A nanobody against an archaeal DUF504 protein

An arginine projected from a helix at a site otherwise made of strands and loops. The site belonged to the target, a DUF504 domain-containing protein from Pyrodictiaceae, possibly represented here by a single domain. All structures and binding effects below were computed, and none was observed in an experiment.

Target sequence: MCTRVIVGRKRGVIEEQLRRIIYGNKCLNCTILVVDRARTVGYREIPASVIVKVTQSYLVLKDGTIIPLHRILCIKDERGNIIWKR

Starting binder sequence: QVQLQESGGGLVQAGGSLRLSCTVSGRTSDNYVLGWFRQAAGKGREFVAAMTWPVGLTYHTDSVKGRFTISKDSAKNTMYLQMNSLKPEDTAVYYCAHLREGYGVYSPENYDNWGQGTQVTVSS

The binder was a 124-residue nanobody, numbered sequentially along its chain rather than by an antibody scheme. Every mutation was made in its binding loops, CDR1, CDR2 and CDR3. Each design was built on and compared with the incumbent, the best design so far. The starting sequence could not be placed on the target with confidence.

In silico, the first design, Gly102 to Leu, Tyr103 to Ser and Val105 to Asn, lowered affinity. These CDR3 mutations added bulk, removed a ring and introduced an amide, but neither version had a reliable pose from which to read a cause.

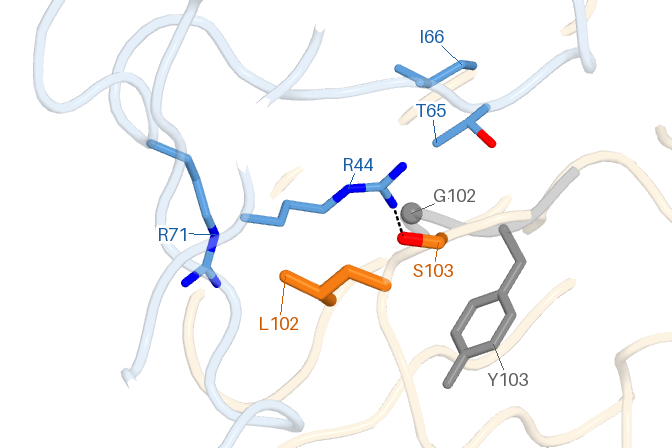
Gly102 to Leu and Tyr103 to Ser with target Arg44, Thr65, Ile66 and Arg71; old side chains are gray, new ones orange and target residues blue. Each close-up shows one of several predicted models, with close polar atoms joined by dashes; some don't hold up in repeat predictions, and the text doesn't count them.

Under Tyr59 to Lys in CDR2 and Glu101 to Ile in CDR3, predicted binding was impaired. The pair made the binder more positive, but its placement remained uncertain, and the starting sequence was kept.

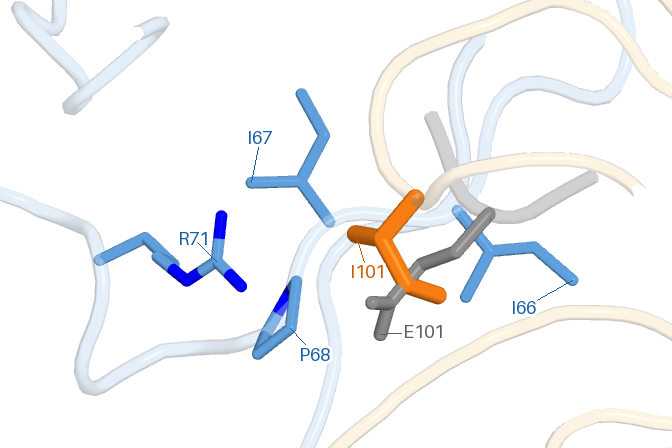
Glu101 to Ile with target Ile66, Ile67, Pro68 and Arg71.

When the binder took on Pro54 to Gly in CDR2 and Ser107 to Lys in CDR3, its modelled engagement was greatly enhanced. A credible pose appeared, although Gly54 only grazed target Tyr58 and Lys107 made no lasting contact. Replacing a rigid proline may have let CDR2 settle, but the two mutations were not tested separately. This design became the incumbent.

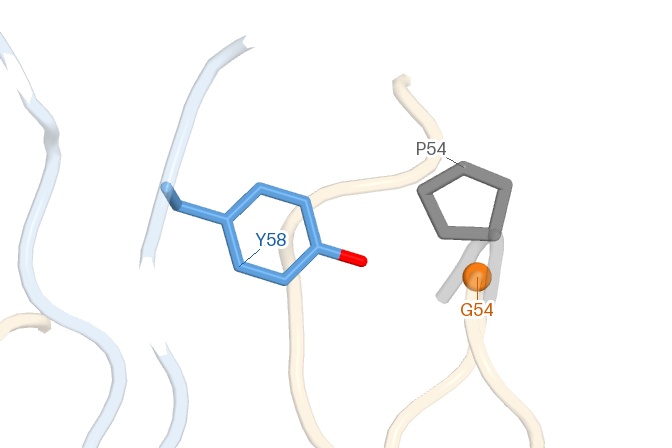
Pro54 to Gly with target Tyr58.

For predicted binding, Asn31 to Thr, Tyr103 to Trp and Tyr106 to Phe were very harmful. Asn31 in CDR1 had rested on target Tyr58, while in CDR3 Tyr106 had lain against target Asp63 and Tyr103 had made a backbone hydrogen bond to target Thr65. Although each substitution was modest, together they left no dependable pose.

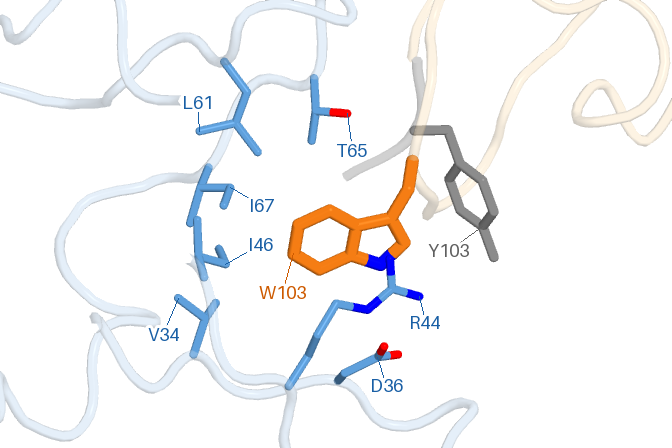
Tyr103 to Trp with target Asp36, Arg44, Leu61, Thr65 and Ile67.

The computed verdict on Asn31 to Asp, Val55 to Asp and Tyr106 to Gly was sharply reduced binding. Val55 in CDR2 had lightly touched target Thr55, Tyr58 and Val60. Two carboxylates beside this uncharged patch may have been costly to strip of water, and glycine offered no ring to cover target Asp63. The pose became uncertain.

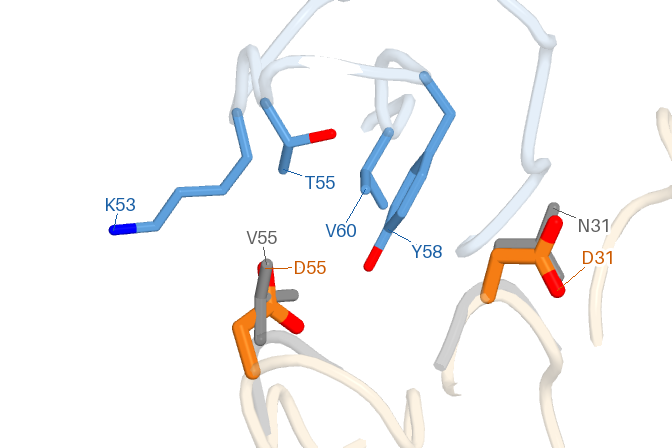
Val55 to Asp and Asn31 to Asp, laid onto the earlier pose, with target Lys53, Thr55, Tyr58 and Val60.

In the model, Asn31 to Ser, Tyr59 to Gly and Glu101 to Ile lowered affinity steeply. Besides the contact of Asn31 with target Tyr58, two anchoring side chains were removed. Tyr59 had packed against target Asp63 and Gly64 and hydrogen-bonded to the latter's backbone, while Glu101 had leaned on target Pro68 and formed a salt bridge with the helical target Arg71. Their loss plausibly explained why no clear pose survived.

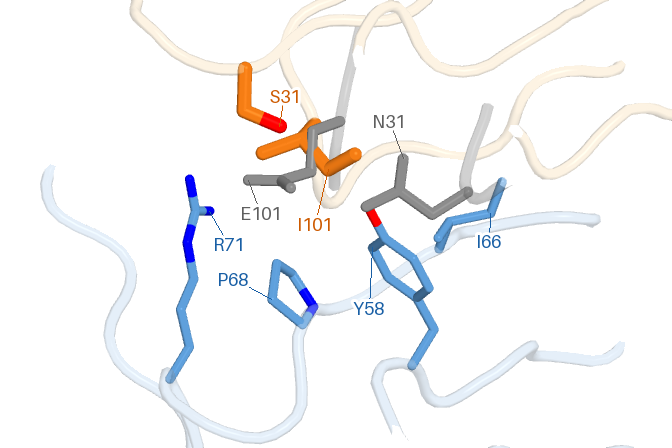
Glu101 to Ile and Asn31 to Ser with target Tyr58, Ile66, Pro68 and Arg71.

With Val33 to Leu, Leu57 to Ile and Tyr59 to Phe, expected binding was severely impaired. Val33 in CDR1 had packed against target Ile66, and Leu57 in CDR2 against target Lys53 and Val60. Both remained aliphatic but changed shape, while phenylalanine lacked the hydroxyl needed to bond to target Gly64. Any of these could have unsettled the pose.

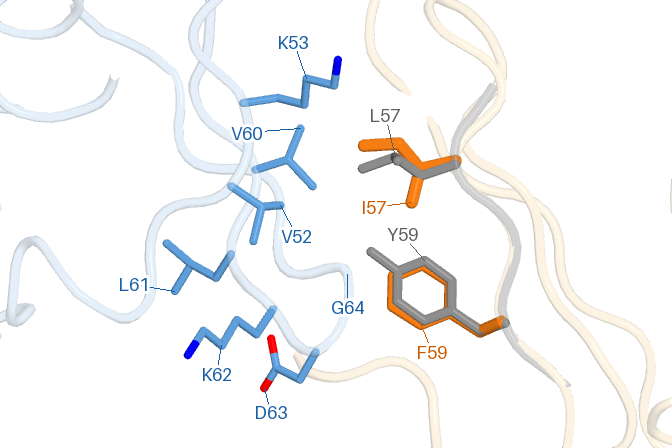
Tyr59 to Phe and Leu57 to Ile, laid onto the earlier pose, with target Lys53, Val60, Asp63 and Gly64.

Once the binder carried Gly54 to Ala, Val55 to Phe and Leu57 to Met, its predicted engagement was weaker, though a pose persisted. Phe55 turned a light touch into packing against target Ser57, Tyr58 and Ile66, and binder Thr52 also reached Ile66. However, Ala54 lost the faint contact with target Tyr58, and Met57 kept target Val60 but gave up target Lys53. The added packing brought no net gain, and the incumbent stood.

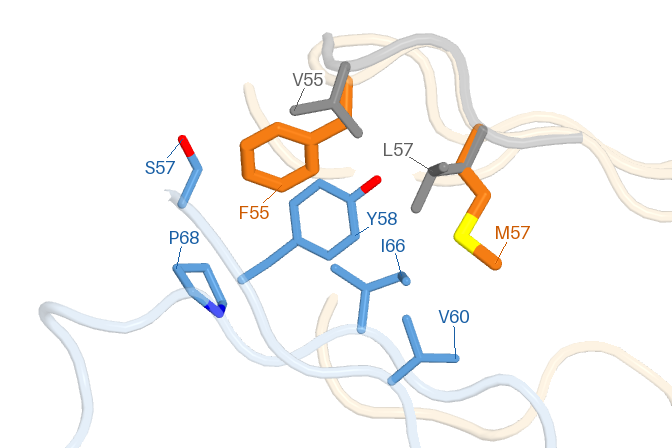
Val55 to Phe and Leu57 to Met, with the old binder laid onto the new pose, beside target Ser57, Tyr58, Val60 and Ile66.

For modelled binding, Asn31 to Pro, Trp53 to Asp and Tyr106 to Arg were harmful. Pro31 kept target Tyr58 and, like binder Thr52, gained target Ile66. Asp53 made a backbone hydrogen bond to target Tyr58 where tryptophan had held no stable contact. Yet Arg106 failed to engage target Asp63 despite their opposite charges, binder Val105 left that residue too, and binder Tyr59 lost its bond to target Gly64. The losses along this target loop apparently outweighed the gains.

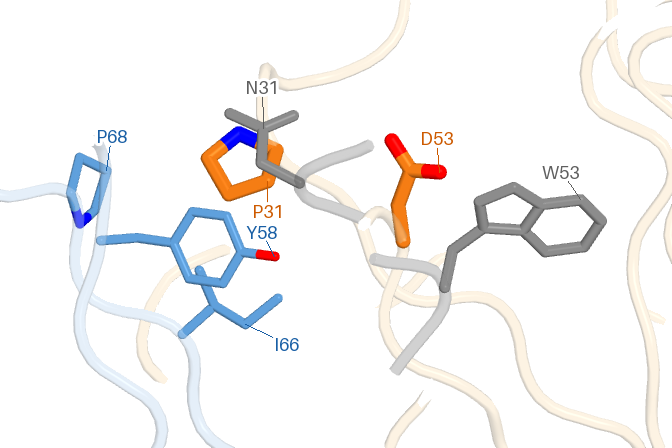
Asn31 to Pro and Trp53 to Asp with target Tyr58, Ile66 and Pro68.

The predicted verdict on Tyr59 to Met and Gly102 to Asp was much reduced binding, with no trustworthy pose. Gly102 had used its backbone to hydrogen-bond to target Arg44 and to the main chain of target Ile66. So close an approach may have left little room for a side chain, and methionine could not reproduce the bond from Tyr59 to target Gly64.

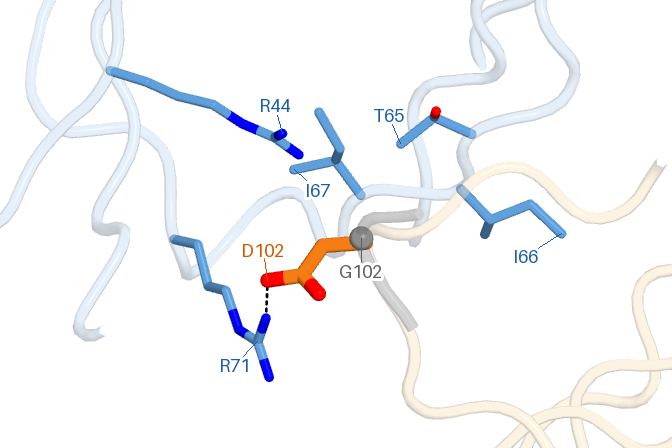
Gly102 to Asp with target Arg44, Thr65, Ile66, Ile67 and Arg71.

In silico, Gly54 to Phe, Glu101 to Leu and Tyr103 to Thr cut affinity drastically, and the pose was lost. Leucine could not pair with target Arg71, a ring replaced the glycine beside target Tyr58, and threonine may have altered the backbone that bonded to target Thr65. Their separate shares were unknown.

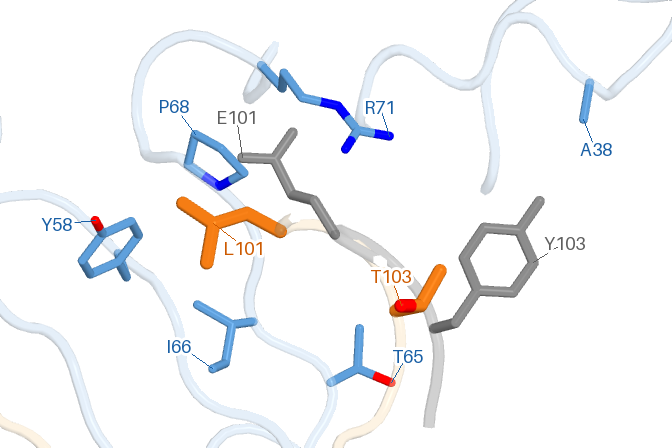
Glu101 to Leu and Tyr103 to Thr with target Tyr58, Thr65, Ile66, Pro68 and Arg71.

Under Leu99 to Trp and Glu101 to Arg, computed binding was badly impaired. Leu99 in CDR3 had only brushed target Gly64, and tryptophan added considerable bulk there. Arginine put a positive charge where glutamate had paired with target Arg71, a likely reason that the binder could no longer be placed.

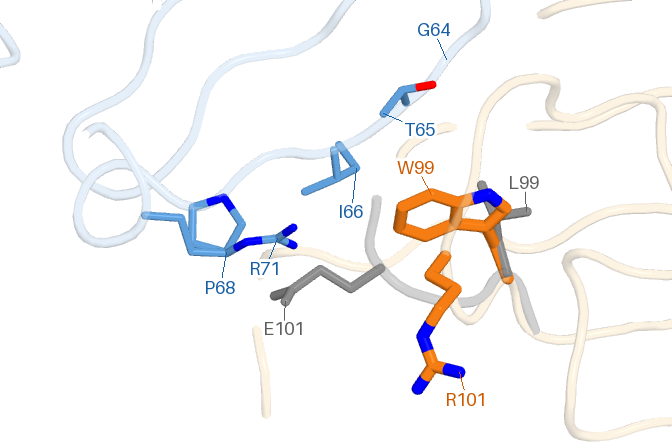
Glu101 to Arg and Leu99 to Trp, laid onto the earlier pose, with target Gly64, Ile66, Pro68 and Arg71.

When the binder took on Asn31 to Ile, Thr52 to Asp and Trp53 to Asn, its expected engagement fell steeply. Asn31 had met target Tyr58, Thr52 had skimmed target Val60 and Gly64, and Trp53 had made no consistent contact. These sparse contacts did not explain the loss of the pose, though the shape of CDR2 may have changed.

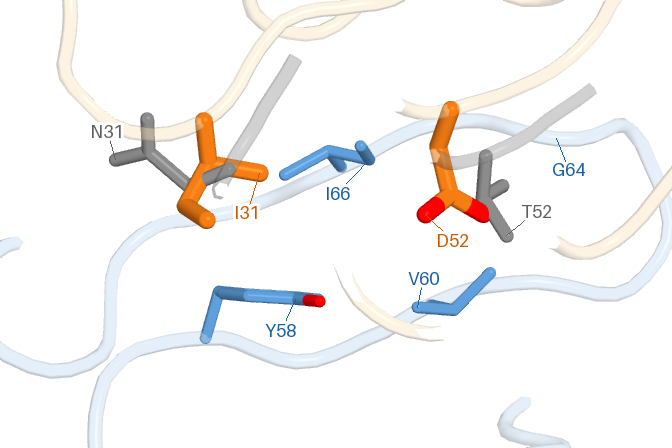
Asn31 to Ile and Thr52 to Asp with target Tyr58, Val60, Gly64 and Ile66.

For predicted binding, Tyr59 to Phe, Leu99 to Ile and Gly102 to Tyr were highly damaging, leaving no secure pose. Leu99 had contributed little at target Gly64. Likelier causes were the missing hydroxyl at position 59 and a large ring where glycine had approached target Arg44 and Ile66.

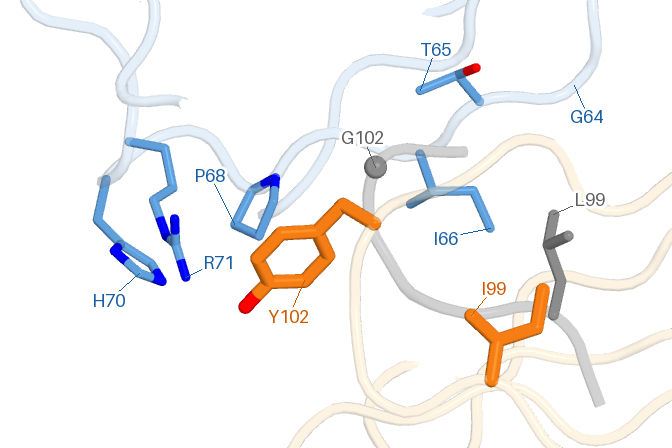
Gly102 to Tyr and Leu99 to Ile with target Gly64, Thr65, Ile66, Pro68 and Arg71.

The model's verdict on Asp30 to Leu, Tyr59 to Trp and Tyr106 to Asn was greatly reduced binding. Asp30 in CDR1 had made only glancing contact with target Tyr58, but both tyrosines had lain against target Asp63. Tryptophan and asparagine presumably could not match their fit, and the pose again became unclear.

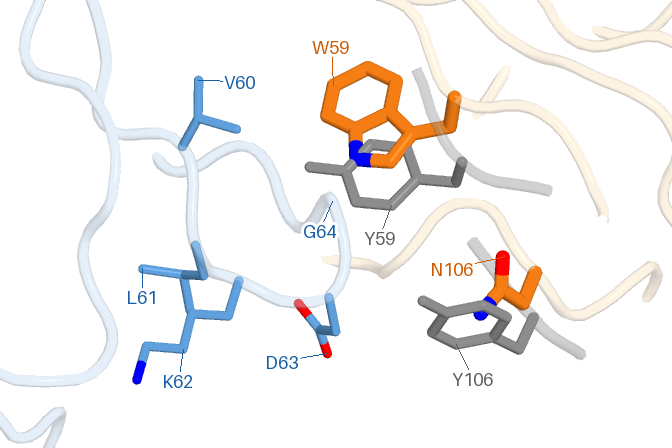
Tyr59 to Trp and Tyr106 to Asn with target Val60, Lys62, Asp63 and Gly64.

In silico, Asp30 to Glu, Asn31 to Gly and Gly54 to Thr raised affinity. The longer Glu30 traded a light touch on target Tyr58 for a hydrogen bond to target Ser57. Gly31 merely skimmed target Tyr58 and Ile66, and Thr54 grazed Tyr58 as glycine had, so position 54 did not require glycine. The new bond or a freer CDR1 may have helped. This design became the incumbent.

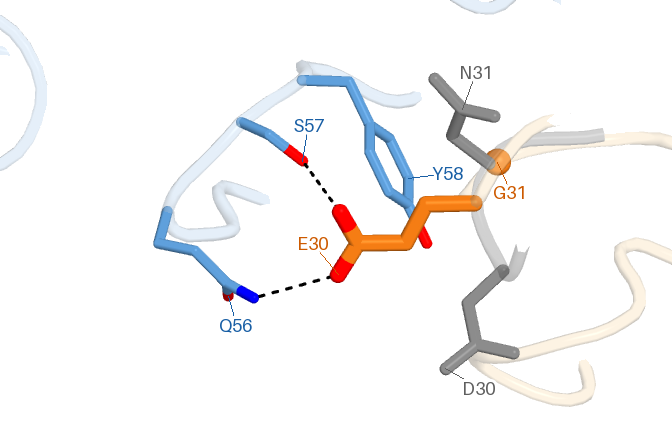
Asp30 to Glu and Asn31 to Gly with target Gln56, Ser57 and Tyr58.

With Glu30 to Asp, Tyr32 to Phe and Val33 to Ala, all in CDR1, predicted binding was improved. Asp30 surrendered the bond to target Ser57 and returned to the edge of target Tyr58, so that bond was evidently dispensable. Phe32 made a faint new contact with target Ile66, while Ala33 touched it less than valine had. The contacts offered no clear explanation, but the design became the incumbent.

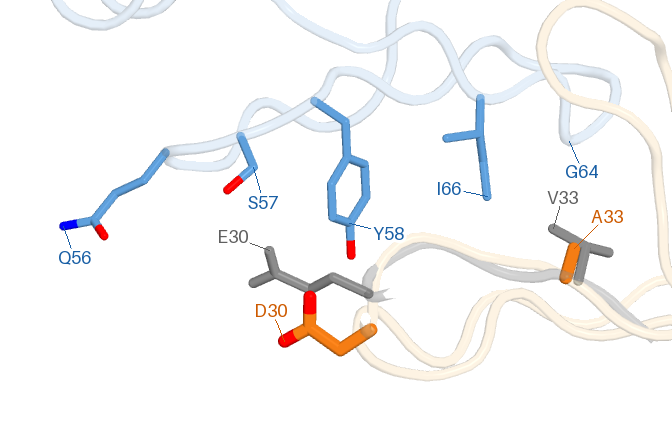
Glu30 to Asp and Val33 to Ala with target Ser57, Tyr58, Gly64 and Ile66.

When the binder acquired Gly31 to Lys and Val55 to Arg, its modelled engagement was severely impaired. Gly31 had lain lightly on target Tyr58 and Ile66, and Val55 by then packed against Tyr58. Long, charged side chains probably suited this patch poorly, and no convincing pose remained.

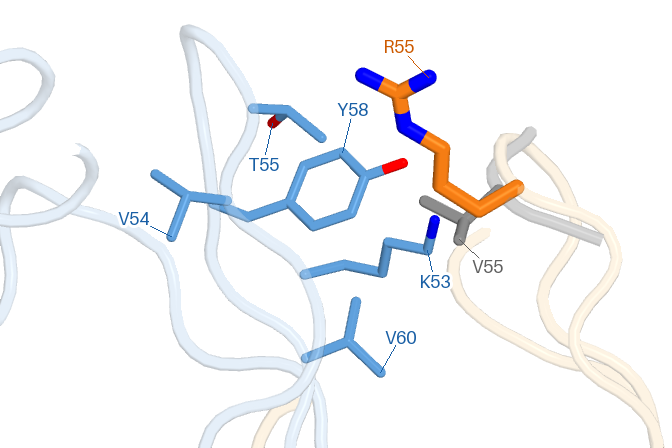
Val55 to Arg, laid onto the earlier pose, with target Lys53, Thr55, Tyr58 and Val60.

The best design was therefore the incumbent carrying Asn31 to Gly, Tyr32 to Phe, Val33 to Ala, Pro54 to Thr and Ser107 to Lys. It was predicted to bind far better than the start, with moderate confidence in its interface.

Final binder sequence: QVQLQESGGGLVQAGGSLRLSCTVSGRTSDGFALGWFRQAAGKGREFVAAMTWTVGLTYHTDSVKGRFTISKDSAKNTMYLQMNSLKPEDTAVYYCAHLREGYGVYKPENYDNWGQGTQVTVSS

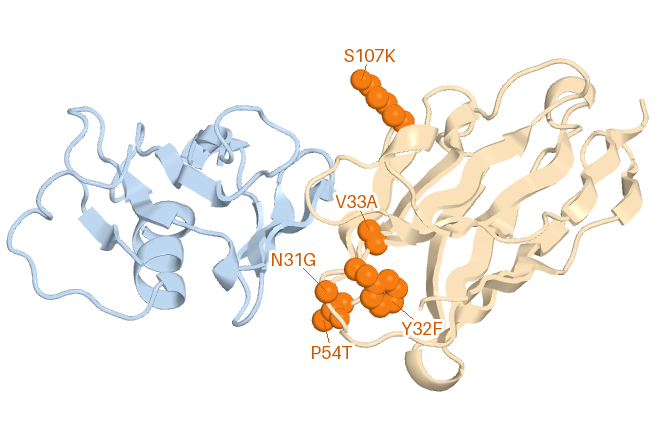
The final complex, with the target pale blue, the binder pale orange and side chains that differ from the start as orange spheres.

The predictions favored a binder whose CDR3 backbone ran along target residues 63 to 66. Gly102 bonded to target Arg44 and Ile66, Tyr103 and Gly104 to target Thr65, and Val105 to target Asp63. Around this stretch, the models preferred an acidic Glu101 facing target Arg71, the ring of Tyr106 on target Asp63, and Tyr59, with its hydroxyl, bonding to the backbone of target Lys62 and Gly64. Aliphatic Val55 covered target Tyr58, and Leu57 covered target Lys53 and Val60.

The gains came at the margins, with small residues at binder positions 31 and 33 and glycine or threonine in place of proline at 54. The predictions argued against charge at 31 or 55, any side chain at 102, and replacing Tyr59, Glu101 or Tyr106. Because mutations always came in groups, each of these preferences remained an inference.